# Nanobody design against a bacterial DNA primase DnaB-helicase binding domain-containing protein

The target is a bacterial DNA primase DnaB-helicase binding domain-containing protein, with the sequence: MSFKFLYLRRGKNLQDEGDRLAYIEEVLKEIAKLSKAVEKDHYLRQLATEFSLSLDALKQQQQIYLSENKNLQSRGSPAKSLW

The starting nanobody (numbered sequentially, like the target) is: QVQLVESGGGLVQAGGSLRLSCAASGSTSKMFNVGWYRQAPGKQREVVATSTFTGTTDYADSVKGRFTISRDNDKNTVDLQMNNLKPEDTADYYCRATFLEPGRGFVNYWGQGTQVTVSS

A model of the two together, with the target as the first chain:
Amino acid sequence: MSFKFLYLRRGKNLQDEGDRLAYIEEVLKEIAKLSKAVEKDHYLRQLATEFSLSLDALKQQQQIYLSENKNLQSRGSPAKSLW
Amino acid sequence: QVQLVESGGGLVQAGGSLRLSCAASGSTSKMFNVGWYRQAPGKQREVVATSTFTGTTDYADSVKGRFTISRDNDKNTVDLQMNNLKPEDTADYYCRATFLEPGRGFVNYWGQGTQVTVSS
């Protein structure tokens, strides 16, 4: 399912920290639903540019929203930076 | 700068309840993703419960139905309600929070821990 990022901004003031963080999370959740790695990378780069964030930092946060990361403790390391 | 402080630990009988609380200070930024972790003696630290900024939660299988994570984004706090406690829940409990810091990106902080001991 694809969403327009303009829809996710609806009713938000991105100067407000709460609205900004909610928007970033919602975008990361939508990107996580995409099946194609090239498409995920494209939108992560857009988000990184918009908020002046590191792409690597966003990729680490993206792992939080992927099902493969549910068992973080069994995989062991906080050095993975998932949480 | 940011300090996370846990509270609410202690000694409790099996079947009892405790509520842990974690408060952030030293920052004007809100916590982004948050979680409770625990480490029992001789074991690796494990994730217990997590909450995203908008409130999506997840739990370790061993605590589902007994533990509830909650957060207050305005007060910058995260709590863990622990019900029906078992001796195997005995551990040091740690709060972790991610902050989005201008110019630095996502930064993780850990609390100092609060001890929970469940006697049989």

Every structure described here, and every gain, loss or lack of effect, is a computed prediction rather than a measurement.

Mutant 1. F106N was strongly disfavored by the calculation. In the starting nanobody, Phe106 of CDR3 had rested against the target's Leu58 and Gln61. With asparagine in its place, the complex could not be modelled reliably. A small polar amide offers little of a phenyl ring's nonpolar surface, so the change probably removed an important anchor. The starting design was kept.

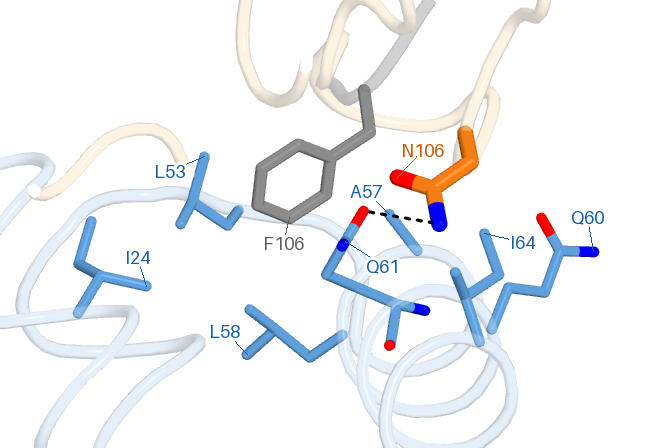
F106N beside target Leu53, Ala57, Leu58 and Gln61, with the old side chain in gray, the new one in orange and target residues in blue. The close-ups each come from a single predicted structure, whose polar contacts are dashed; the text counts only contacts that most of the models share.

Mutant 2. The calculation favored T50N+F53Y, and this CDR2 pair was carried forward. Thr50 had made no consistent contact, whereas Asn50 hydrogen-bonded to the target's Glu68 and Asn69 and lay against its Leu72. Tyr53 did what Phe53 had done, covering target Gly18, Leu21 and Ala22 while its backbone bonded to Glu25. Elsewhere, nanobody Asp58 reached target Gln73, and nanobody Arg96 met target Ile64. The new contacts pointed toward position 50, although this mutant alone could not separate the two changes.

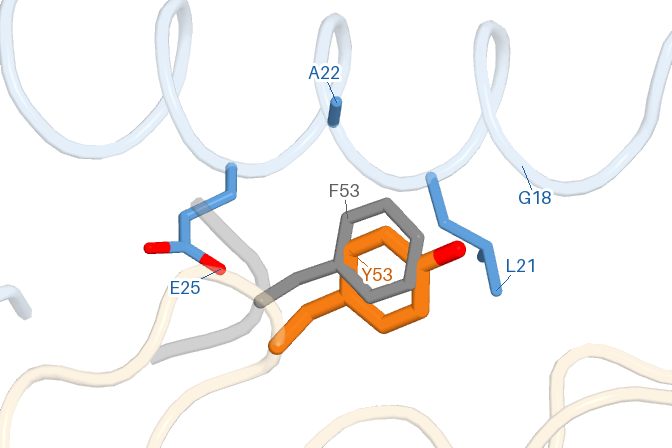
F53Y with target Gly18, Leu21, Ala22 and Glu25.

Mutant 3. R104G was favored over the best design so far and replaced it. Arg104 in CDR3 had only grazed the target's Ala57, but Gly104 formed a backbone-to-backbone hydrogen bond with Ser54 in a target loop. Glycine's small size and flexibility probably let the two main chains approach. The nanobody also repositioned: its Asn33 gained contacts with target Gln61 and Trp83, while its Tyr37 left target Glu68.

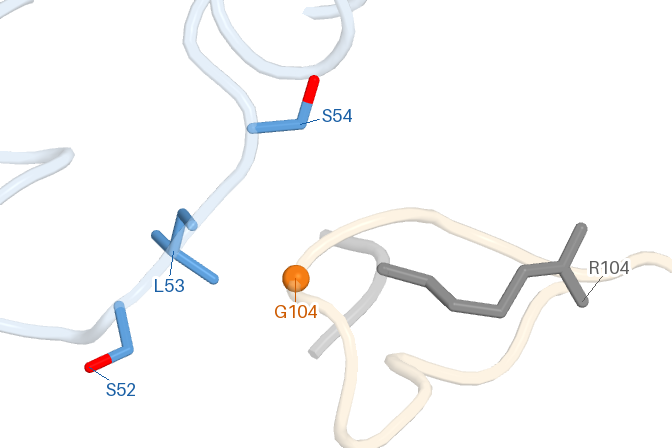
R104G next to target Ser52, Leu53 and Ser54.

Mutant 4. K30R, in CDR1, was strongly disfavored and was dropped. Like the lysine, Arg30 bonded through its backbone to the target's Glu17, but it leaned on Gly18 instead of Leu21. As the nanobody shifted, its Asn33 lost the bond to target Gln61, its Asn50 and Thr52 came off target Trp83, and its Tyr37 returned to target Glu68. The local contacts did not explain so large a penalty, which may have reflected this wider rearrangement. Conserving the charge was not enough.

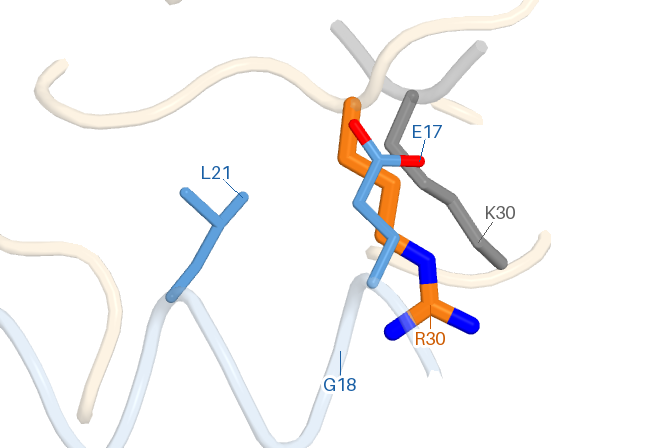
K30R with target Glu17, Gly18 and Leu21.

Mutant 5. The calculation disfavored G104S, so glycine stayed. Ser104 merely brushed the target's Ser54 and Ala57, and the main-chain bond to Ser54 was gone. Nanobody Asn33 again lost target Gln61 as the binding position changed. Since both arginine and serine fared worse than glycine, this part of CDR3 seemed to need a backbone shape or a closeness of approach that even a small side chain hindered.

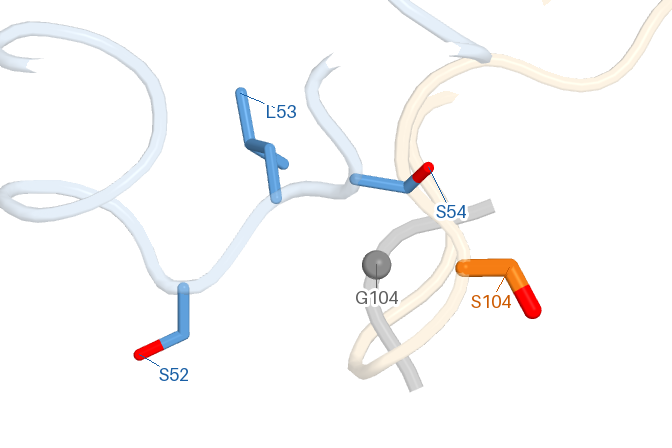
G104S next to target Ser52, Leu53 and Ser54.

Mutant 6. G103D+G104S was disfavored and set aside. Gly103 had lightly touched the target's Ser52, whereas Asp103 found no lasting partner. Ser104 again lacked the bond to target Ser54, and nanobody Phe32 and Asn33 lost their contacts with target Gln61. Because G104S had been disfavored by itself, no separate cost could be assigned to the aspartate, but it evidently did not rescue the loop.

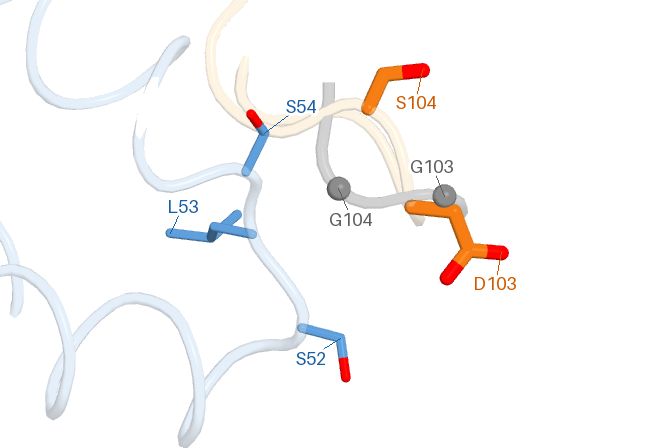
G103D and G104S with target Ser52, Leu53 and Ser54.

Mutant 7. For K30F+Y53A+G104R, the calculation was strongly unfavorable, and none of the changes was kept. No trustworthy complex emerged, so only the old contacts offered clues. Alanine removed the ring that had covered target Gly18, Leu21 and Ala22, arginine undid the earlier gain at position 104, and phenylalanine replaced the lysine lying against target Glu17 and Leu21. With all three CDRs altered, no single change could be blamed.

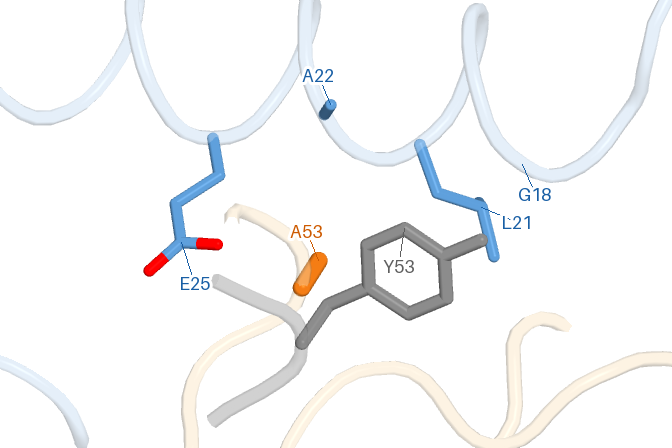
Y53A facing target Gly18, Leu21, Ala22 and Glu25.

Mutant 8. Y53L was strongly disfavored by the calculation, and tyrosine was retained. The nanobody's new leucine kept the backbone bond to target Glu25 and still touched Leu21, but no longer covered Gly18 or Ala22. The nanobody moved, and its Lys30 lost target Glu17 and Leu21, despite new contacts made by its Ser29 and Phe32. Glycine and alanine leave a shallow patch on a helix, which a broad, flat ring probably fills better than a branched side chain. Hydrophobicity alone did not suffice.

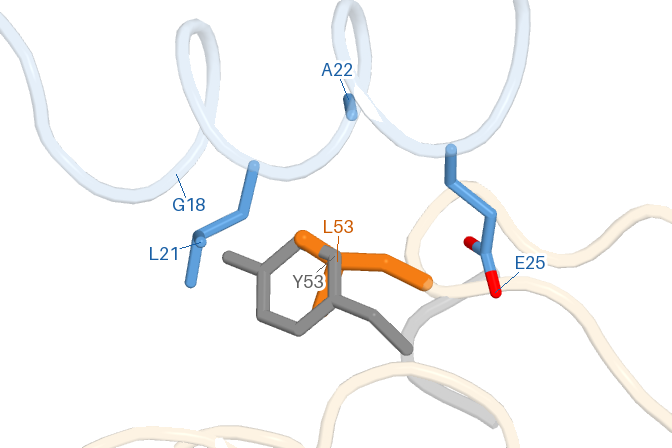
Y53L facing target Gly18, Leu21, Ala22 and Glu25.

Mutant 9. The calculation disfavored K30F+T54D, leaving the best design so far unchanged. Phe30 preserved the lysine's contacts and added target Gly18. In CDR2, Thr54 had hydrogen-bonded to both Glu25 and Lys29 of the target. Asp54 formed a salt bridge with Lys29 but placed a negative charge beside Glu25, and nanobody Thr52 lost its own bond to that glutamate in the shifted complex. A neutral hydroxyl can serve both an acidic and a basic neighbor, so repulsion was a plausible cause, although T54D was not tested alone.

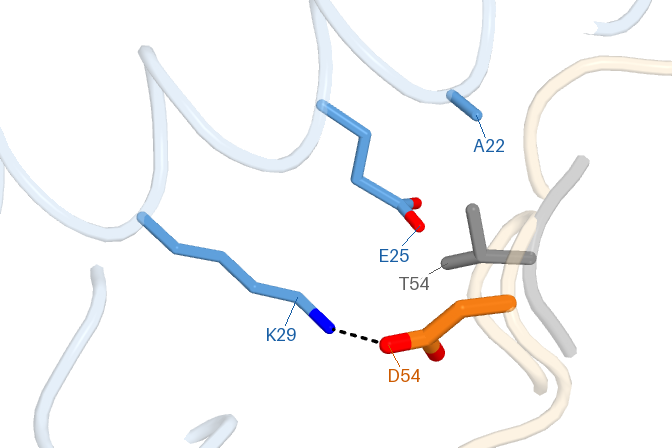
T54D with target Ala22, Glu25 and Lys29.

Mutant 10. F32N+N50W+Y53S proved strongly disfavored and was discarded. The calculation found no dependable placement for the nanobody. Previously, its Phe32 had lain against target Leu21 and Gln61, its Tyr53 against target Gly18, Leu21 and Ala22, and its Asn50 against target Trp83. Replacing both rings around Leu21 with small polar groups probably stripped away nonpolar packing, while tryptophan may have crowded position 50. Their separate effects remained unknown.

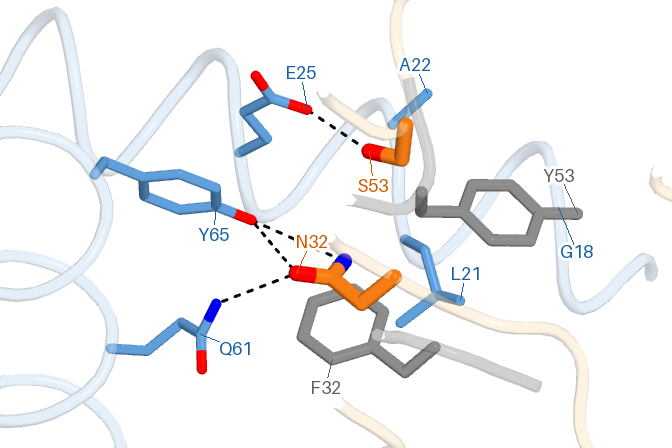
F32N and Y53S with target Leu21, Ala22, Glu25 and Gln61.

Mutant 11. Y53M+T56L was strongly disfavored, and neither CDR2 change was adopted. Met53 reached the target's Leu21 and Ala22 but not Gly18. Leu56, lacking threonine's hydroxyl, lost the hydrogen bond to target Lys29 and hardly touched it. The nanobody also shifted, taking its Asn33 and Asn50 away from target Trp83. The result agreed with a preference for a ring at position 53, but the lost polar contact could also have contributed.

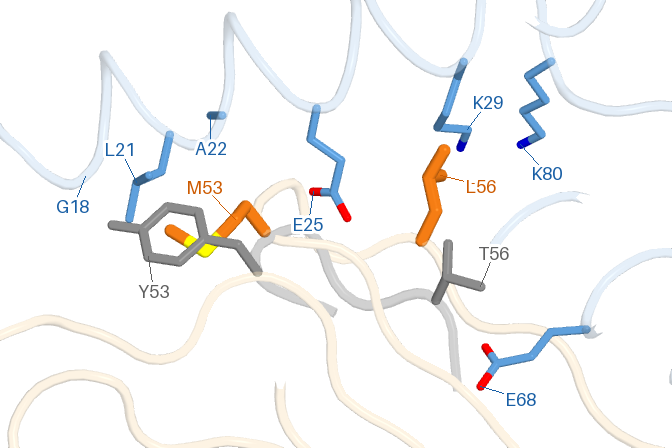
Y53M and T56L with target Leu21, Ala22, Glu25 and Lys29.

Mutant 12. The calculation favored N108V, which became part of the best design so far. Neither asparagine nor valine at this CDR3 position made a persistent contact with the target. Elsewhere, nanobody Thr56 gained a hydrogen bond to target Glu68, and nanobody Lys30 traded target Leu21 for Gly18. Direct contacts did not account for the gain. Valine suits extended backbone conformations and may have steadied the base of the loop.

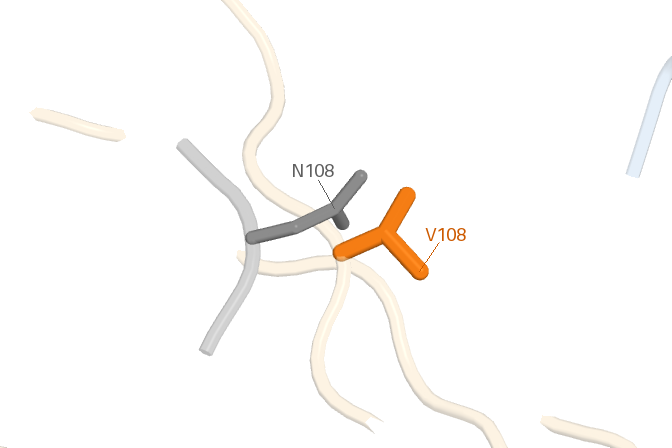
N108V, with no target residue near enough to be drawn.

Mutant 13. E101R+P102R+G105P was favored by the calculation, and all three CDR3 changes were kept. Glu101 and Pro102 had had no regular partners. Arg101 now skimmed the target's Ser52 and Leu53, and Arg102 hydrogen-bonded to Ser52, while Pro105 only brushed Ala57. The main-chain pairing moved as well, from nanobody Gly104 with target Ser54 to nanobody Gly103 with target Ser52. Relocating the proline may have reshaped the loop to fit there, but the credit belonged to the set as a whole.

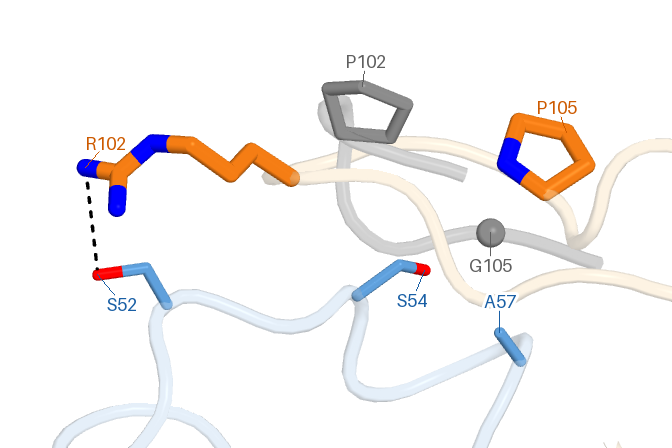
P102R and G105P with target Ser52, Ser54 and Ala57.

Mutant 14. D58N, in CDR2, was disfavored, so aspartate remained. By this stage Asp58 made only glancing contact with the target's Ala79 and Trp83, whereas Asn58 formed a hydrogen bond to its Asn69. However, the nanobody moved: its Phe32 and Asn33 left target Gln61, its Asn50 left target Trp83, and its Tyr37 met target Glu68 again. The new bond apparently did not repay the contacts lost elsewhere.

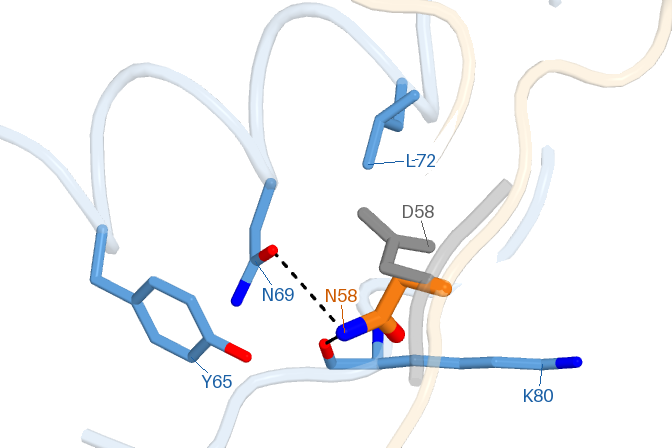
D58N, with the old binder laid onto the new pose, near target Tyr65, Asn69, Leu72 and Lys80.

Mutant 15. The calculation strongly disfavored K30I+S51W, and the pair was not retained. The mutant yielded no credible binding arrangement. Lys30 had lain against the target's Glu17 and Gly18, while Ser51 in CDR2 had scarcely reached its Trp83. Isoleucine removed a positive charge near a glutamate, and tryptophan may have been too bulky for the serine's place in the fold. Either could have been responsible.

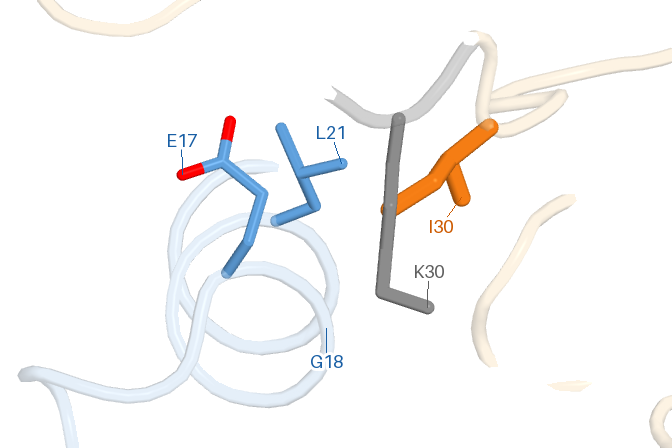
K30I with target Glu17, Gly18 and Leu21.

Mutant 16. Y53F was essentially neutral in the calculation, and tyrosine stayed. Phe53 kept the contacts with target Leu21, Ala22 and Glu25 and also touched Gly18, although nanobody Thr56 and Arg102 lost their bonds to target Glu68 and Ser52, respectively. The ring therefore seemed to matter more than the hydroxyl. This also suggested that T50N had supplied the gain in mutant 2, though the surrounding sequence had since changed.

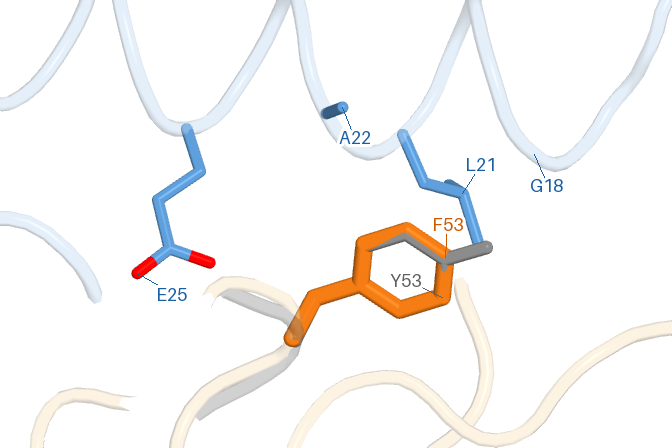
Y53F facing target Gly18, Leu21, Ala22 and Glu25.

The best design overall was mutant 13, which carried T50N+F53Y+E101R+P102R+R104G+G105P+N108V. It was strongly favored over the starting nanobody, and its interface was predicted with confidence.

Its sequence is: QVQLVESGGGLVQAGGSLRLSCAASGSTSKMFNVGWYRQAPGKQREVVANSTYTGTTDYADSVKGRFTISRDNDKNTVDLQMNNLKPEDTADYYCRATFLRRGGPFVVYWGQGTQVTVSS

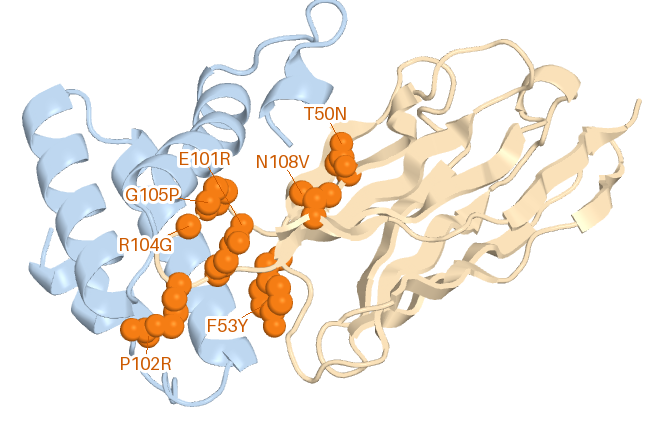
The whole final complex, with the target in pale blue, the nanobody in pale orange and the side chains that differ from the start as orange spheres.

For this target, the predictions favored nonpolar packing on the helices, bordered by neutral hydrogen-bonding groups. Target Leu21 was covered by the nanobody's Phe32, Leu100 and an aromatic ring at position 53, where tyrosine and phenylalanine served about equally. Nanobody Phe106 supplied another ring against target Ala57 and Gln61. Threonines at nanobody positions 52, 54 and 56 suited the charged patch formed by target Glu25, Lys29 and Glu68. Lysine was the preferred residue tried at position 30, beside target Glu17. At the target loop spanning Ser52 to Ser54, the favored CDR3 had glycines at 103 and 104, flanked by Arg102 and Pro105, with valine farther off at 108.

The predictions argued against a nonaromatic residue at nanobody position 53, a small polar one at 106, a side chain at 104, arginine at 30, asparagine at 58 and, less certainly, a negative charge beside target Glu25. Above all, they favored keeping nanobody Asn33 on target Gln61 and nanobody Asn50 on target Trp83, since mutants that gained a new contact while shifting away from these were repeatedly disfavored.